# Nanobody Side Chains at a Glutaredoxin-like Active Site

The most distinctive residue at this site is a cysteine, the first of the Cys-His-Leu-Cys motif that glutaredoxins use for redox chemistry. It belongs to the target, a glutaredoxin-like domain from Cellulomonadaceae, and the binder is a nanobody. Structures and outcomes alike were computed, by comparing how favorably a prediction model rated each interface; nothing was measured, and whether any design really binds is unknown.

Target sequence: MTENAARVVLYGRDGCHLCEVARDVVADVCARTDTRWVETDVDTDPALADEHGEFVPVVTVDGVRRAVYTVDPVRLEKALRRGQPGGTDDRRGVTQ

Starting nanobody: EVQLVESGGGLVQAGGSLRLSCVASGITRPSPQMAWYRQPPGNERDWVATIAGGLTVYADSVKGRFTVSRDNAKNTLYLQMNSLEPEDTATYYCWDNRHRIWGQGTLVTVSS

The two are predicted to dock like this:
């Protein structure tokens, strides 16, 4: 596992306006917290479509589902700042 | 085969109301997330409203005037449009998230 793995995943789908709204919120919050994130189209993998497709947009932070349908930027930012590198001891990977 | 058919469009005076319907056929259970979009003449398709589980969300331009709802027993999505303005003139499309399909549209013309 690399320390460069994105902490935040936005699961979305083409044709999903709520996914577009969530993307804007996630991008803004992650930029302000210096957090890496990725967006994943659930329809590229049948397992992702089965797990998340009915609930898109889905946002996970460190593998934990934190938002479905809408993203509260205040709550997302609080969750991210708790886990920032150098801010707590709960970071994953090789750092101490 | 899953199909969506919109109806209820027509010509209406500014300030008037219309109710659009979108009937889904060929499905075994209701889709949790459905939406309305509209395409004004000569413009791109714009999002109008989404119903997702118990959540309803609206574009700013229609908040307070439009209401999305559904009747799962009839596999029908509704859009109640009140206080219509000429800028609401468009072809209105229904979208189903589960099946990733669009209807063929229903034309709404709002005259001033």
């Amino acid at each position: 596992m690399t320390e460069n793995a994105a902490r935040v995943v936005l699961y979305g789908r083409d044709g999903c306006h709520l996914c577009e709204v969530a993307r804007d919120v996630v991008a803004d919050v992650c930029a302000r917290t210096d957090t890496r994130w990725v967006e994943t189209d659930v329809d590229t993998d049948p397992a992702l479509a089965d797990e998340h497709g009915e609930f898109v947009p889905v946002v996970t932070v460190d593998g934990v589902r934190r938002a479905v349908y809408t993203v509260d930027p205040v709550r997302l930012e609080k969750a991210l700042r708790r886990g920032q590198p150098g801010g707590t001891d709960d970071r994953r990977g090789v750092t101490q | 085969e899953v199909q969506l058919v919109e109806s209820g469009g027509g010509l209406v005076q500014a300030g008037g109301s219309l109710r659009l319907s979108c009937v889904a056929s060929g499905i075994t259970r209701p889709s949790p997330q459905m939406a309305w979009y509209r395409q004004p003449p000569g413009n791109e398709r714009d999002w109008v409203a989404t119903i997702a589980g118990g959540l309803t969300v609206y574009a700013d331009s229609v908040k307070g005037r439009f209401t999305v709802s559904r009747d799962n027993a009839k596999n029908t999505l509704y859009l109640q449009m009140n206080s219509l303005e000429p800028e609401d003139t468009a072809t209105y499309y229904c979208w189903d998230n589960r099946h990733r399909i669009w209807g063929q549209g229903t034309l709404v013309t709002v005259s001033s």

Numbering is sequential along each chain, not an antibody scheme. The cysteine is the target's Cys16. Around it lie Arg13, Asp14 and Gly15, the helix residues His17, Leu18 and Asp43, and two loops carrying Glu54, Val56, Tyr69 and Thr70. In the starting model, the binder's Trp95 lay against Gly15 and Cys16, its Asn97 bonded to Arg13, and its Arg100 paired with Asp43. The binder's Arg29 and Arg98 both paired with Glu54, while Gln33 bonded to the backbone of Val56. This start was the first current lead.

## Isoleucine in place of Thr50, valine in place of Asn97

This double mutant, with one substitution in CDR2 and one in CDR3, was predicted to weaken binding, so the lead stood. Ile50 touched the target's His17 as well as Leu18, which Thr50 had already met. Val97 kept a backbone hydrogen bond to Arg13 but lost the side-chain bonds to Arg13 and to the backbone of Gly53. Valine cannot form such bonds, which may explain the drop, though the pair was not separated.

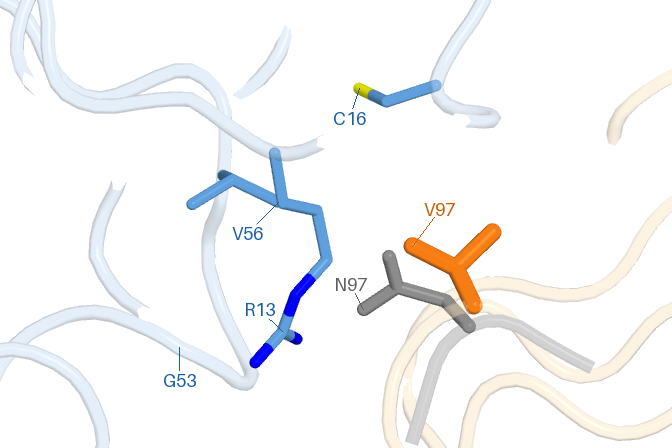
Valine (orange) in place of the binder's Asn97 (gray), with target residues Arg13, Cys16, Gly53 and Val56 in blue. The close-ups each come from a single predicted structure, whose polar contacts are dashed; some don't hold up in repeat predictions, and the text doesn't count them.

## Aspartate in place of Asn97

Computed binding went down with this CDR3 substitution, and the lead was unchanged. Asp97 formed a salt bridge with the target's Arg13, a sensible match of charges. It gave up the other bonds of Asn97, including the one to the backbone of Gly53, and the new charge pair probably did not repay that loss.

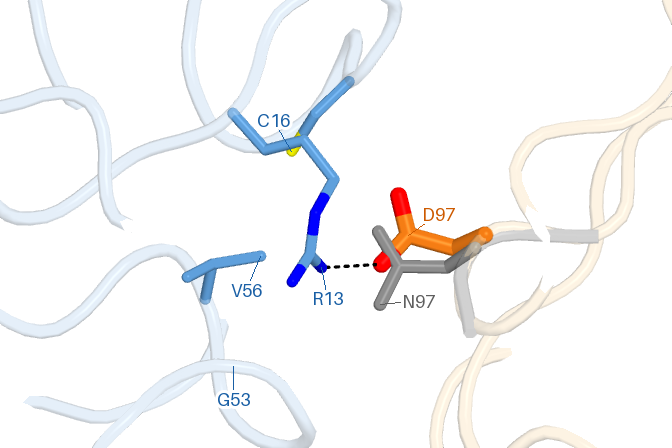
Aspartate in place of the binder's Asn97, with target residues Arg13, Cys16, Gly53 and Val56.

## Leucine in place of Gly53, serine in place of Leu55

Together, these CDR2 substitutions were expected to hurt, and neither was kept. Leu53 lay against the target's Tyr69, which Gly53 had only grazed. Ser55 lost the slight contact Leu55 had made with Tyr69 and Thr70. Elsewhere, Asn97 lost its side-chain bond to Arg13, which may have contributed; the pair does not show which substitution mattered.

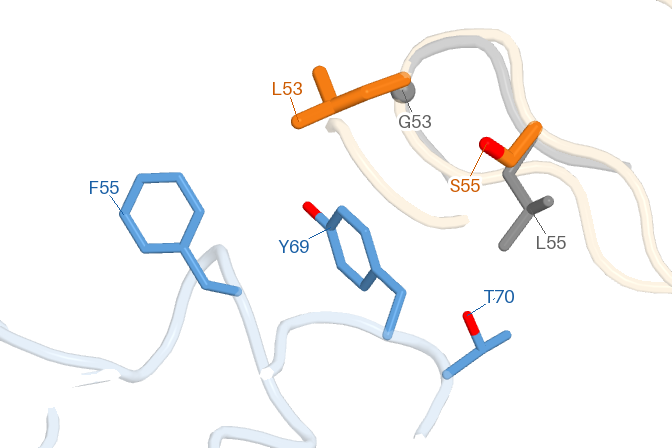
Leucine in place of the binder's Gly53 and serine in place of its Leu55, with target residues Phe55, Tyr69 and Thr70.

## Leucine in place of Asn97

This mutant was predicted to strengthen binding, and it became the current lead. Leu97 exchanged the polar contacts of Asn97 for packing against the target's Arg13, Gly15 and Cys16. Trp95 gained a hydrogen bond to the backbone of Gly15, while Tyr37 lost its own bond there. Arg100 kept its salt bridge with Asp43 but lost some packing. The likeliest reason for the gain is that a sizeable greasy side chain suits the surface beside Cys16.

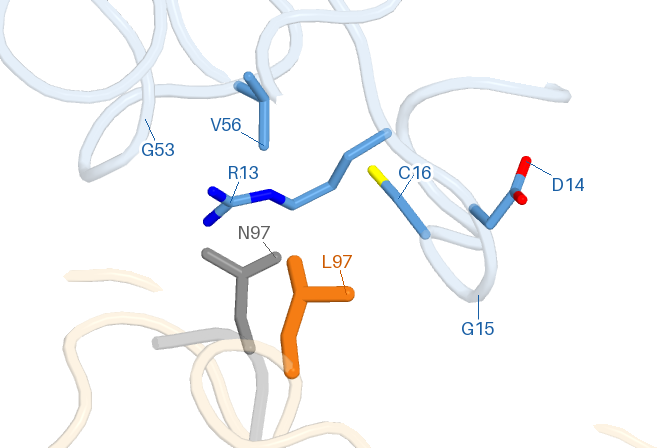
Leucine in place of the binder's Asn97, with target residues Arg13, Asp14, Gly15, Cys16, Gly53 and Val56.

## Histidine in place of Arg29, phenylalanine in place of Gly53

With one substitution in CDR1 and one in CDR2, computed binding stayed about level, and the lead was retained. His29 had no steady contact, so the salt bridge from Arg29 to the target's Glu54 was gone. Phe53 gained packing against Phe55 and Tyr69. The loss and the gain may have offset each other, but the pair cannot prove it.

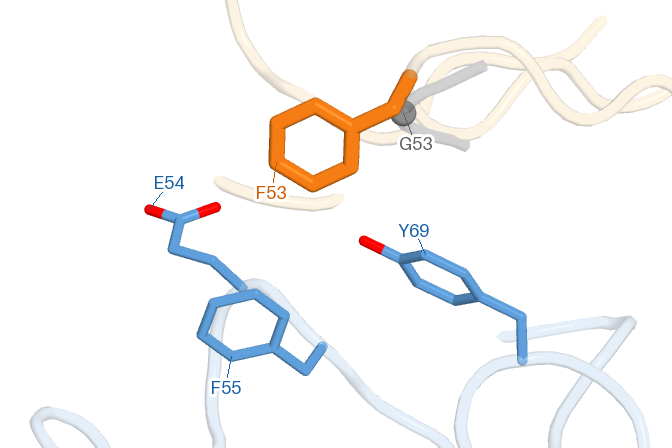
Phenylalanine in place of the binder's Gly53, with target residues Glu54, Phe55 and Tyr69.

## Tyrosine in place of Trp95, valine in place of Leu97

Both substitutions fell in CDR3, and together they were predicted to weaken binding; the lead remained. Tyr95 still lay against the target's Gly15 but lost the hydrogen bond to its backbone. Val97 reached only Cys16, where Leu97 had also covered Arg13 and Gly15. Two smaller side chains probably covered less of the site, although their shares in the loss are unknown.

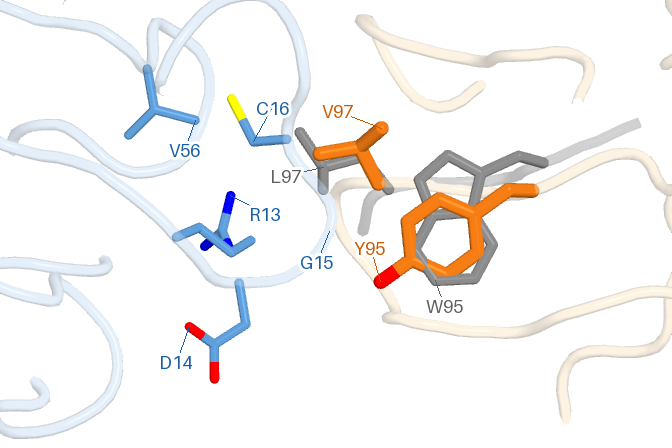
Tyrosine in place of the binder's Trp95 and valine in place of its Leu97, with target residues Arg13, Asp14, Gly15, Cys16 and Val56.

## Valine in place of Ala52

This CDR2 substitution was expected to hurt, and Ala52 stayed in the lead. Val52 kept the packing against the target's Tyr69, but the salt bridge between the binder's Arg29 and Glu54 disappeared. Valine is bulkier than alanine, and this spot may have little room to spare.

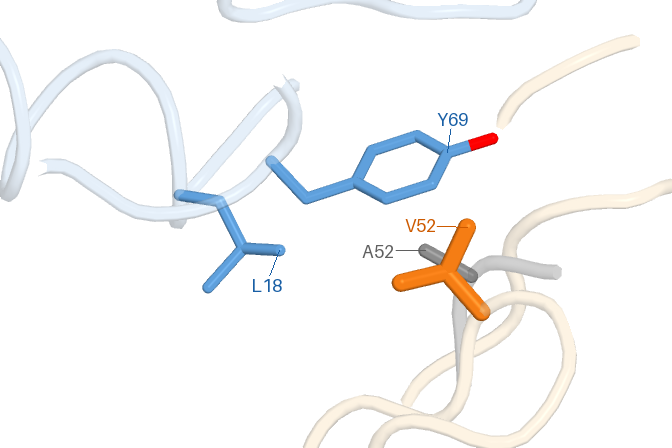
Valine in place of the binder's Ala52, with target residues Leu18 and Tyr69.

## Lysine in place of Gln33, methionine in place of Leu55

Computed binding went down sharply for this CDR1 and CDR2 pair, and the lead held. Gln33 had bonded to the backbone of the target's Val56, and Leu55 had packed against Tyr69. The model settled on no reliable placement for the mutant, so its new contacts cannot be read, nor can the blame be divided.

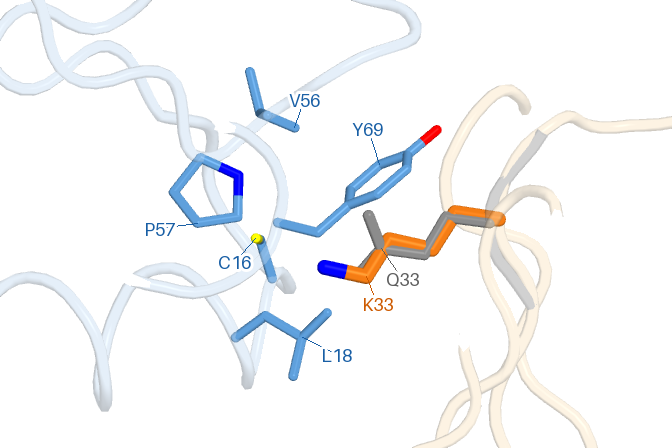
Lysine in place of the binder's Gln33, laid onto the earlier design's pose, with target residues Cys16, Leu18, Val56, Pro57 and Tyr69.

## Proline in place of Ala52

This mutant was predicted to weaken binding by a large margin, so alanine was kept. Pro52 still rested against the target's Tyr69, and the salt bridge from Arg29 to Glu54 was again absent. Proline is both larger and more rigid than alanine, which is a plausible reason for the fall.

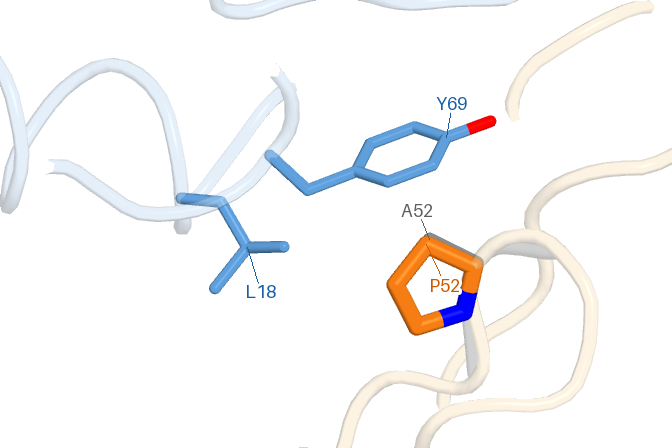
Proline in place of the binder's Ala52, with target residues Leu18 and Tyr69.

## Methionine in place of Gln33, leucine in place of Ala52

The pair, in CDR1 and CDR2, was expected to hurt badly, and the lead did not change. Again the model gave no placement worth trusting, so the new contacts are unknown. Methionine cannot replace the hydrogen bond from Gln33 to the backbone of the target's Val56, and leucine is bulkier than Ala52. Either could have contributed.

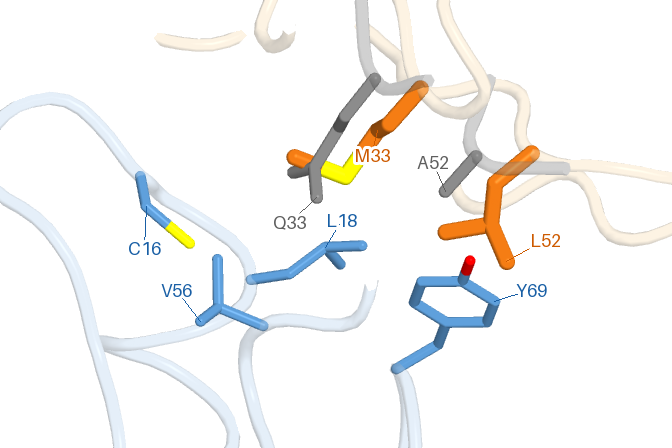
Methionine in place of the binder's Gln33 and leucine in place of its Ala52, with target residues Cys16, Leu18, Val56 and Tyr69.

## Tyrosine in place of Leu55, glycine in place of Arg100

Joining a CDR2 substitution to one in CDR3, this mutant showed a large drop in computed binding, and the lead survived. Tyr55 moved its packing from the target's Tyr69 to Leu18 and Thr70. Gly100 touched nothing steadily, so the salt bridge with Asp43 was lost. Neighboring contacts shifted too, including loss of the bond from Trp95 to the backbone of Gly15. Removing the charge opposite Asp43 is a likely factor, but not an isolated one.

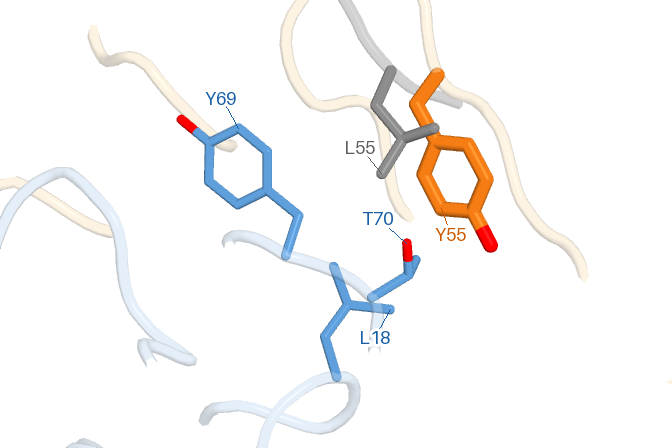
Tyrosine in place of the binder's Leu55, with target residues Leu18, Tyr69 and Thr70.

## Tyrosine in place of Trp95

Tested alone, this CDR3 substitution was predicted to weaken binding, and tryptophan stayed. Tyr95 still packed against the target's Gly15 but lost the hydrogen bond to its backbone. That loss, together with the smaller aromatic surface, probably accounts for the result.

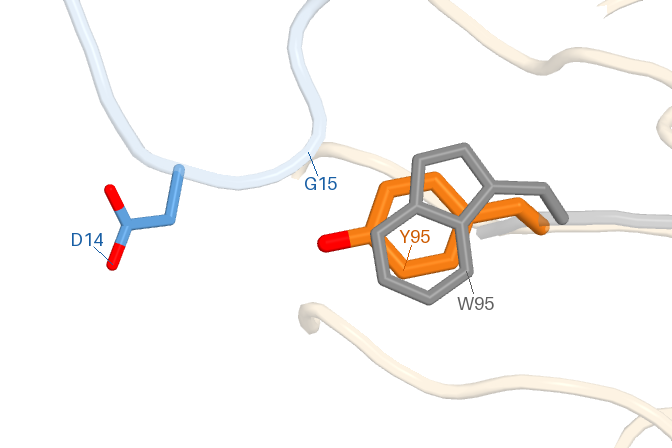
Tyrosine in place of the binder's Trp95, with target residues Asp14 and Gly15.

## Serine in place of Gly53

Small as it looks, this CDR2 substitution was expected to hurt greatly, and glycine was retained. Ser53 made fuller contact with the target's Tyr69 than Gly53 had. The contacts therefore do not explain the drop.

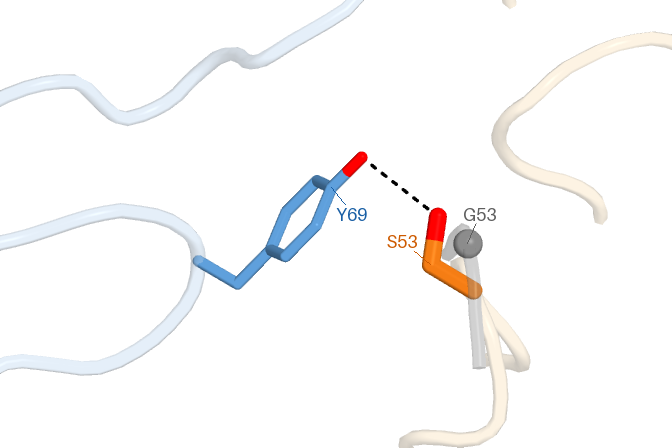
Serine in place of the binder's Gly53, with target residue Tyr69.

## Tyrosine in place of Arg100

Computed binding went down for this CDR3 mutant, leaving the lead as it was. Tyr100 hydrogen-bonded to the target's Arg13, Asp43 and the backbone of Asp14, and it packed against Arg13. Yet tyrosine is uncharged, so the salt bridge with Asp43 was gone, and that may have outweighed the additions.

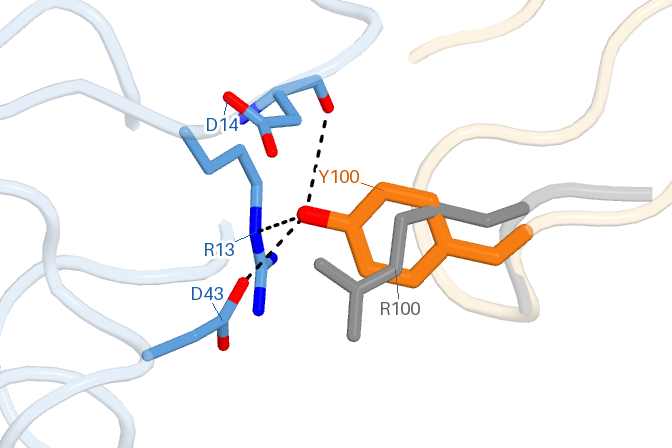
Tyrosine in place of the binder's Arg100, with target residues Arg13, Asp14 and Asp43.

## Arginine in place of Ala52

This CDR2 substitution was predicted to weaken binding severely, and the lead kept its alanine. Arg52 bonded to the target's Tyr69 and the backbone of Glu54, and packed against Phe55 and Tyr69. Meanwhile, Arg29 lost its salt bridge with Glu54. The extra contacts did not rescue the mutant, perhaps because the side chain was too large for this spot.

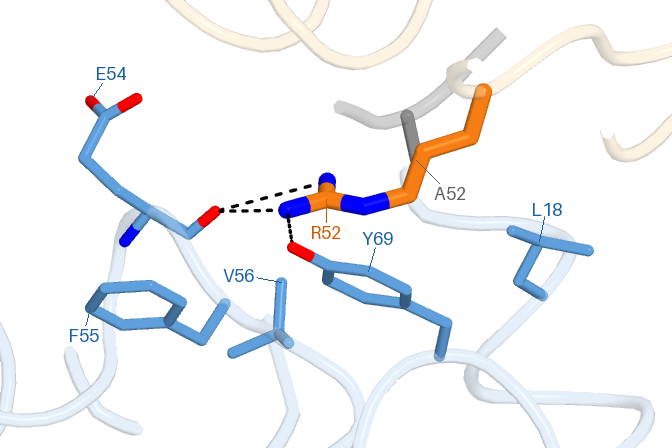
Arginine in place of the binder's Ala52, with target residues Leu18, Glu54, Phe55, Val56 and Tyr69.

## Lysine in place of Arg100

This CDR3 substitution was expected to help, and the mutant became the current lead, carrying Leu97 and Lys100. Lys100 preserved the salt bridge with the target's Asp43, though its positive charge also sat near that of Arg13. Keeping the charge fits the result, but the contacts do not show why lysine outdid arginine.

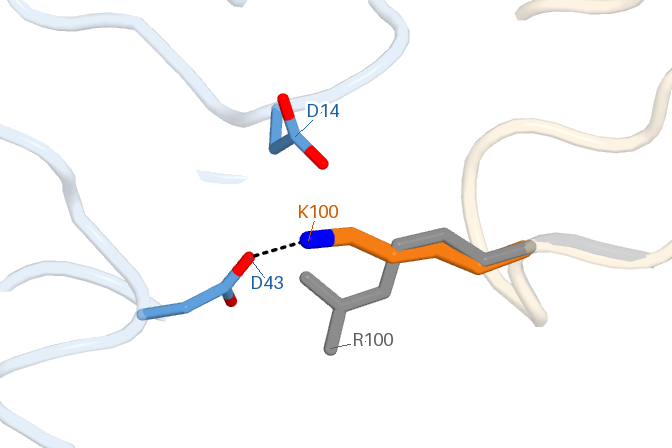
Lysine in place of the binder's Arg100, with target residues Asp14 and Asp43.

## Phenylalanine in place of Val57, lysine in place of Arg98

Combining a CDR2 and a CDR3 substitution, this mutant showed a rise in computed binding and took over as the current lead. Phe57 packed against the target's Thr70 as well as Leu18, which Val57 had already touched. Lys98 gave up the salt bridge of Arg98 with Glu54 and only brushed Arg13. The larger aromatic surface is a plausible source of the gain, but the two substitutions were not separated.

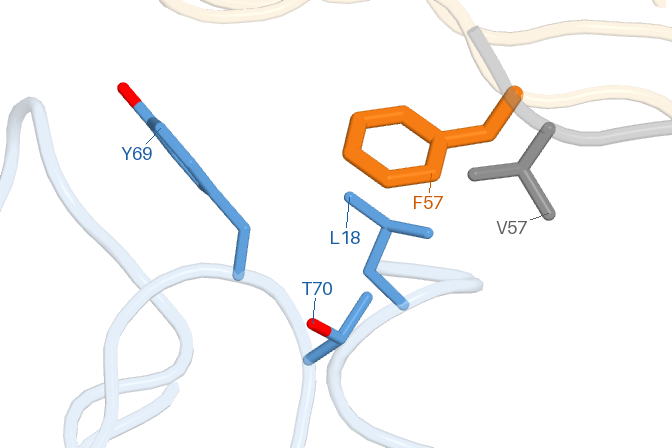
Phenylalanine in place of the binder's Val57, with target residues Leu18, Tyr69 and Thr70.

## Phenylalanine in place of Trp95

This CDR3 mutant was predicted to weaken binding, and the lead kept Trp95. Phe95 lay against the target's Gly15 but, having no polar group, could not keep the hydrogen bond to its backbone. Leu97 also lost its packing on Arg13 and Gly15, which probably added to the cost.

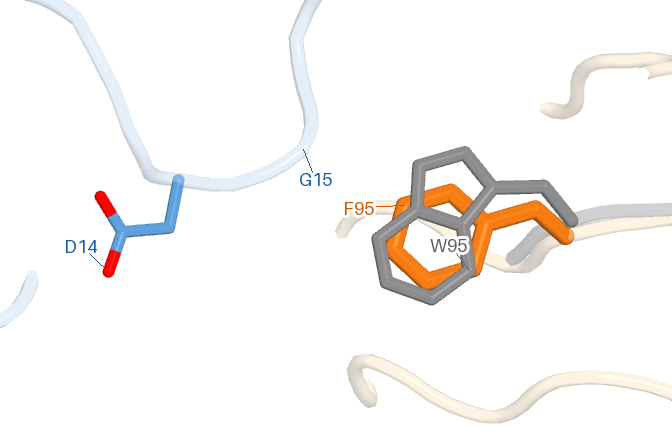
Phenylalanine in place of the binder's Trp95, with target residues Asp14 and Gly15.

## Asparagine in place of Leu55

For this CDR2 substitution, computed binding was essentially unchanged, and the lead was not replaced. Asn55 merely skimmed the target's Tyr69, where Leu55 had packed more fully. That contact apparently contributed little.

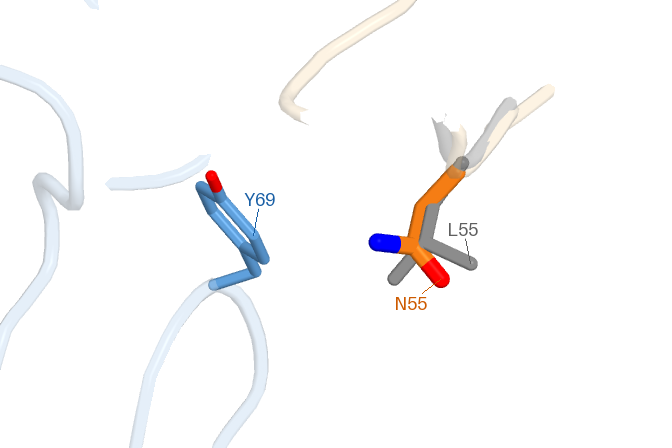
Asparagine in place of the binder's Leu55, with target residue Tyr69.

## The overall best design

The best design combined Phe57, Leu97, Lys98 and Lys100, and its computed binding was far better than the start's. In its confident model, Lys100 also bonded to the backbone of the target's Asp14.

Final nanobody: EVQLVESGGGLVQAGGSLRLSCVASGITRPSPQMAWYRQPPGNERDWVATIAGGLTFYADSVKGRFTVSRDNAKNTLYLQMNSLEPEDTATYYCWDLKHKIWGQGTLVTVSS

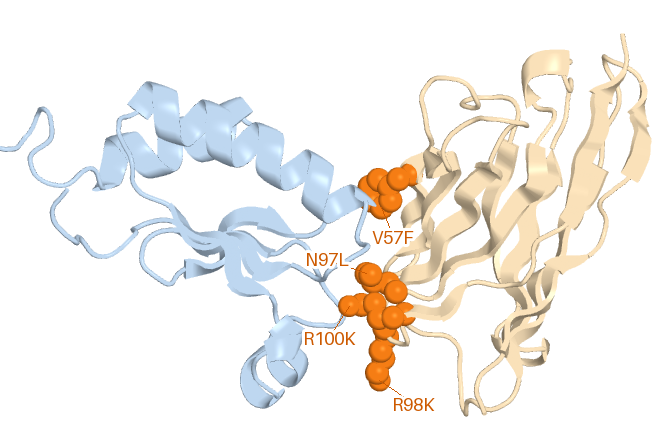
The whole final complex, with the target pale blue, the binder pale orange, and the side chains that differ from the start shown as orange spheres.

## What this target wants from a binder

The predictions favored a greasy, well-filled contact beside the target's Cys16. At binder position 97, leucine did better than asparagine, while the shorter valine fell short in both of its paired tests and aspartate failed despite matching Arg13's charge. Position 95 called for tryptophan, which combined aromatic surface with a hydrogen bond to the backbone of Gly15; tyrosine and phenylalanine both lost that bond.

Position 100 needed a positive charge facing Asp43, with lysine preferred to arginine. Phenylalanine at 57 looked favorable against Leu18 and Thr70, though it was tested only alongside Lys98.

Position 52 was best left as alanine: every larger replacement was predicted to hurt, although leucine was tried only in a pair. Gln33 also seems worth keeping for its bond to the backbone of Val56, but both of its replacements came with a partner. At 53, glycine was the safe choice, since serine alone cost a great deal and phenylalanine, in a pair, merely broke even.

Position 55 looked more forgiving, as asparagine matched leucine. The salt bridges to Glu54 from positions 29 and 98 also seemed dispensable, though each was removed directly only alongside another substitution. The broader lesson is that added contacts did not guarantee a better prediction: Arg52, Tyr100 and Ser53 all gained some and still lost ground.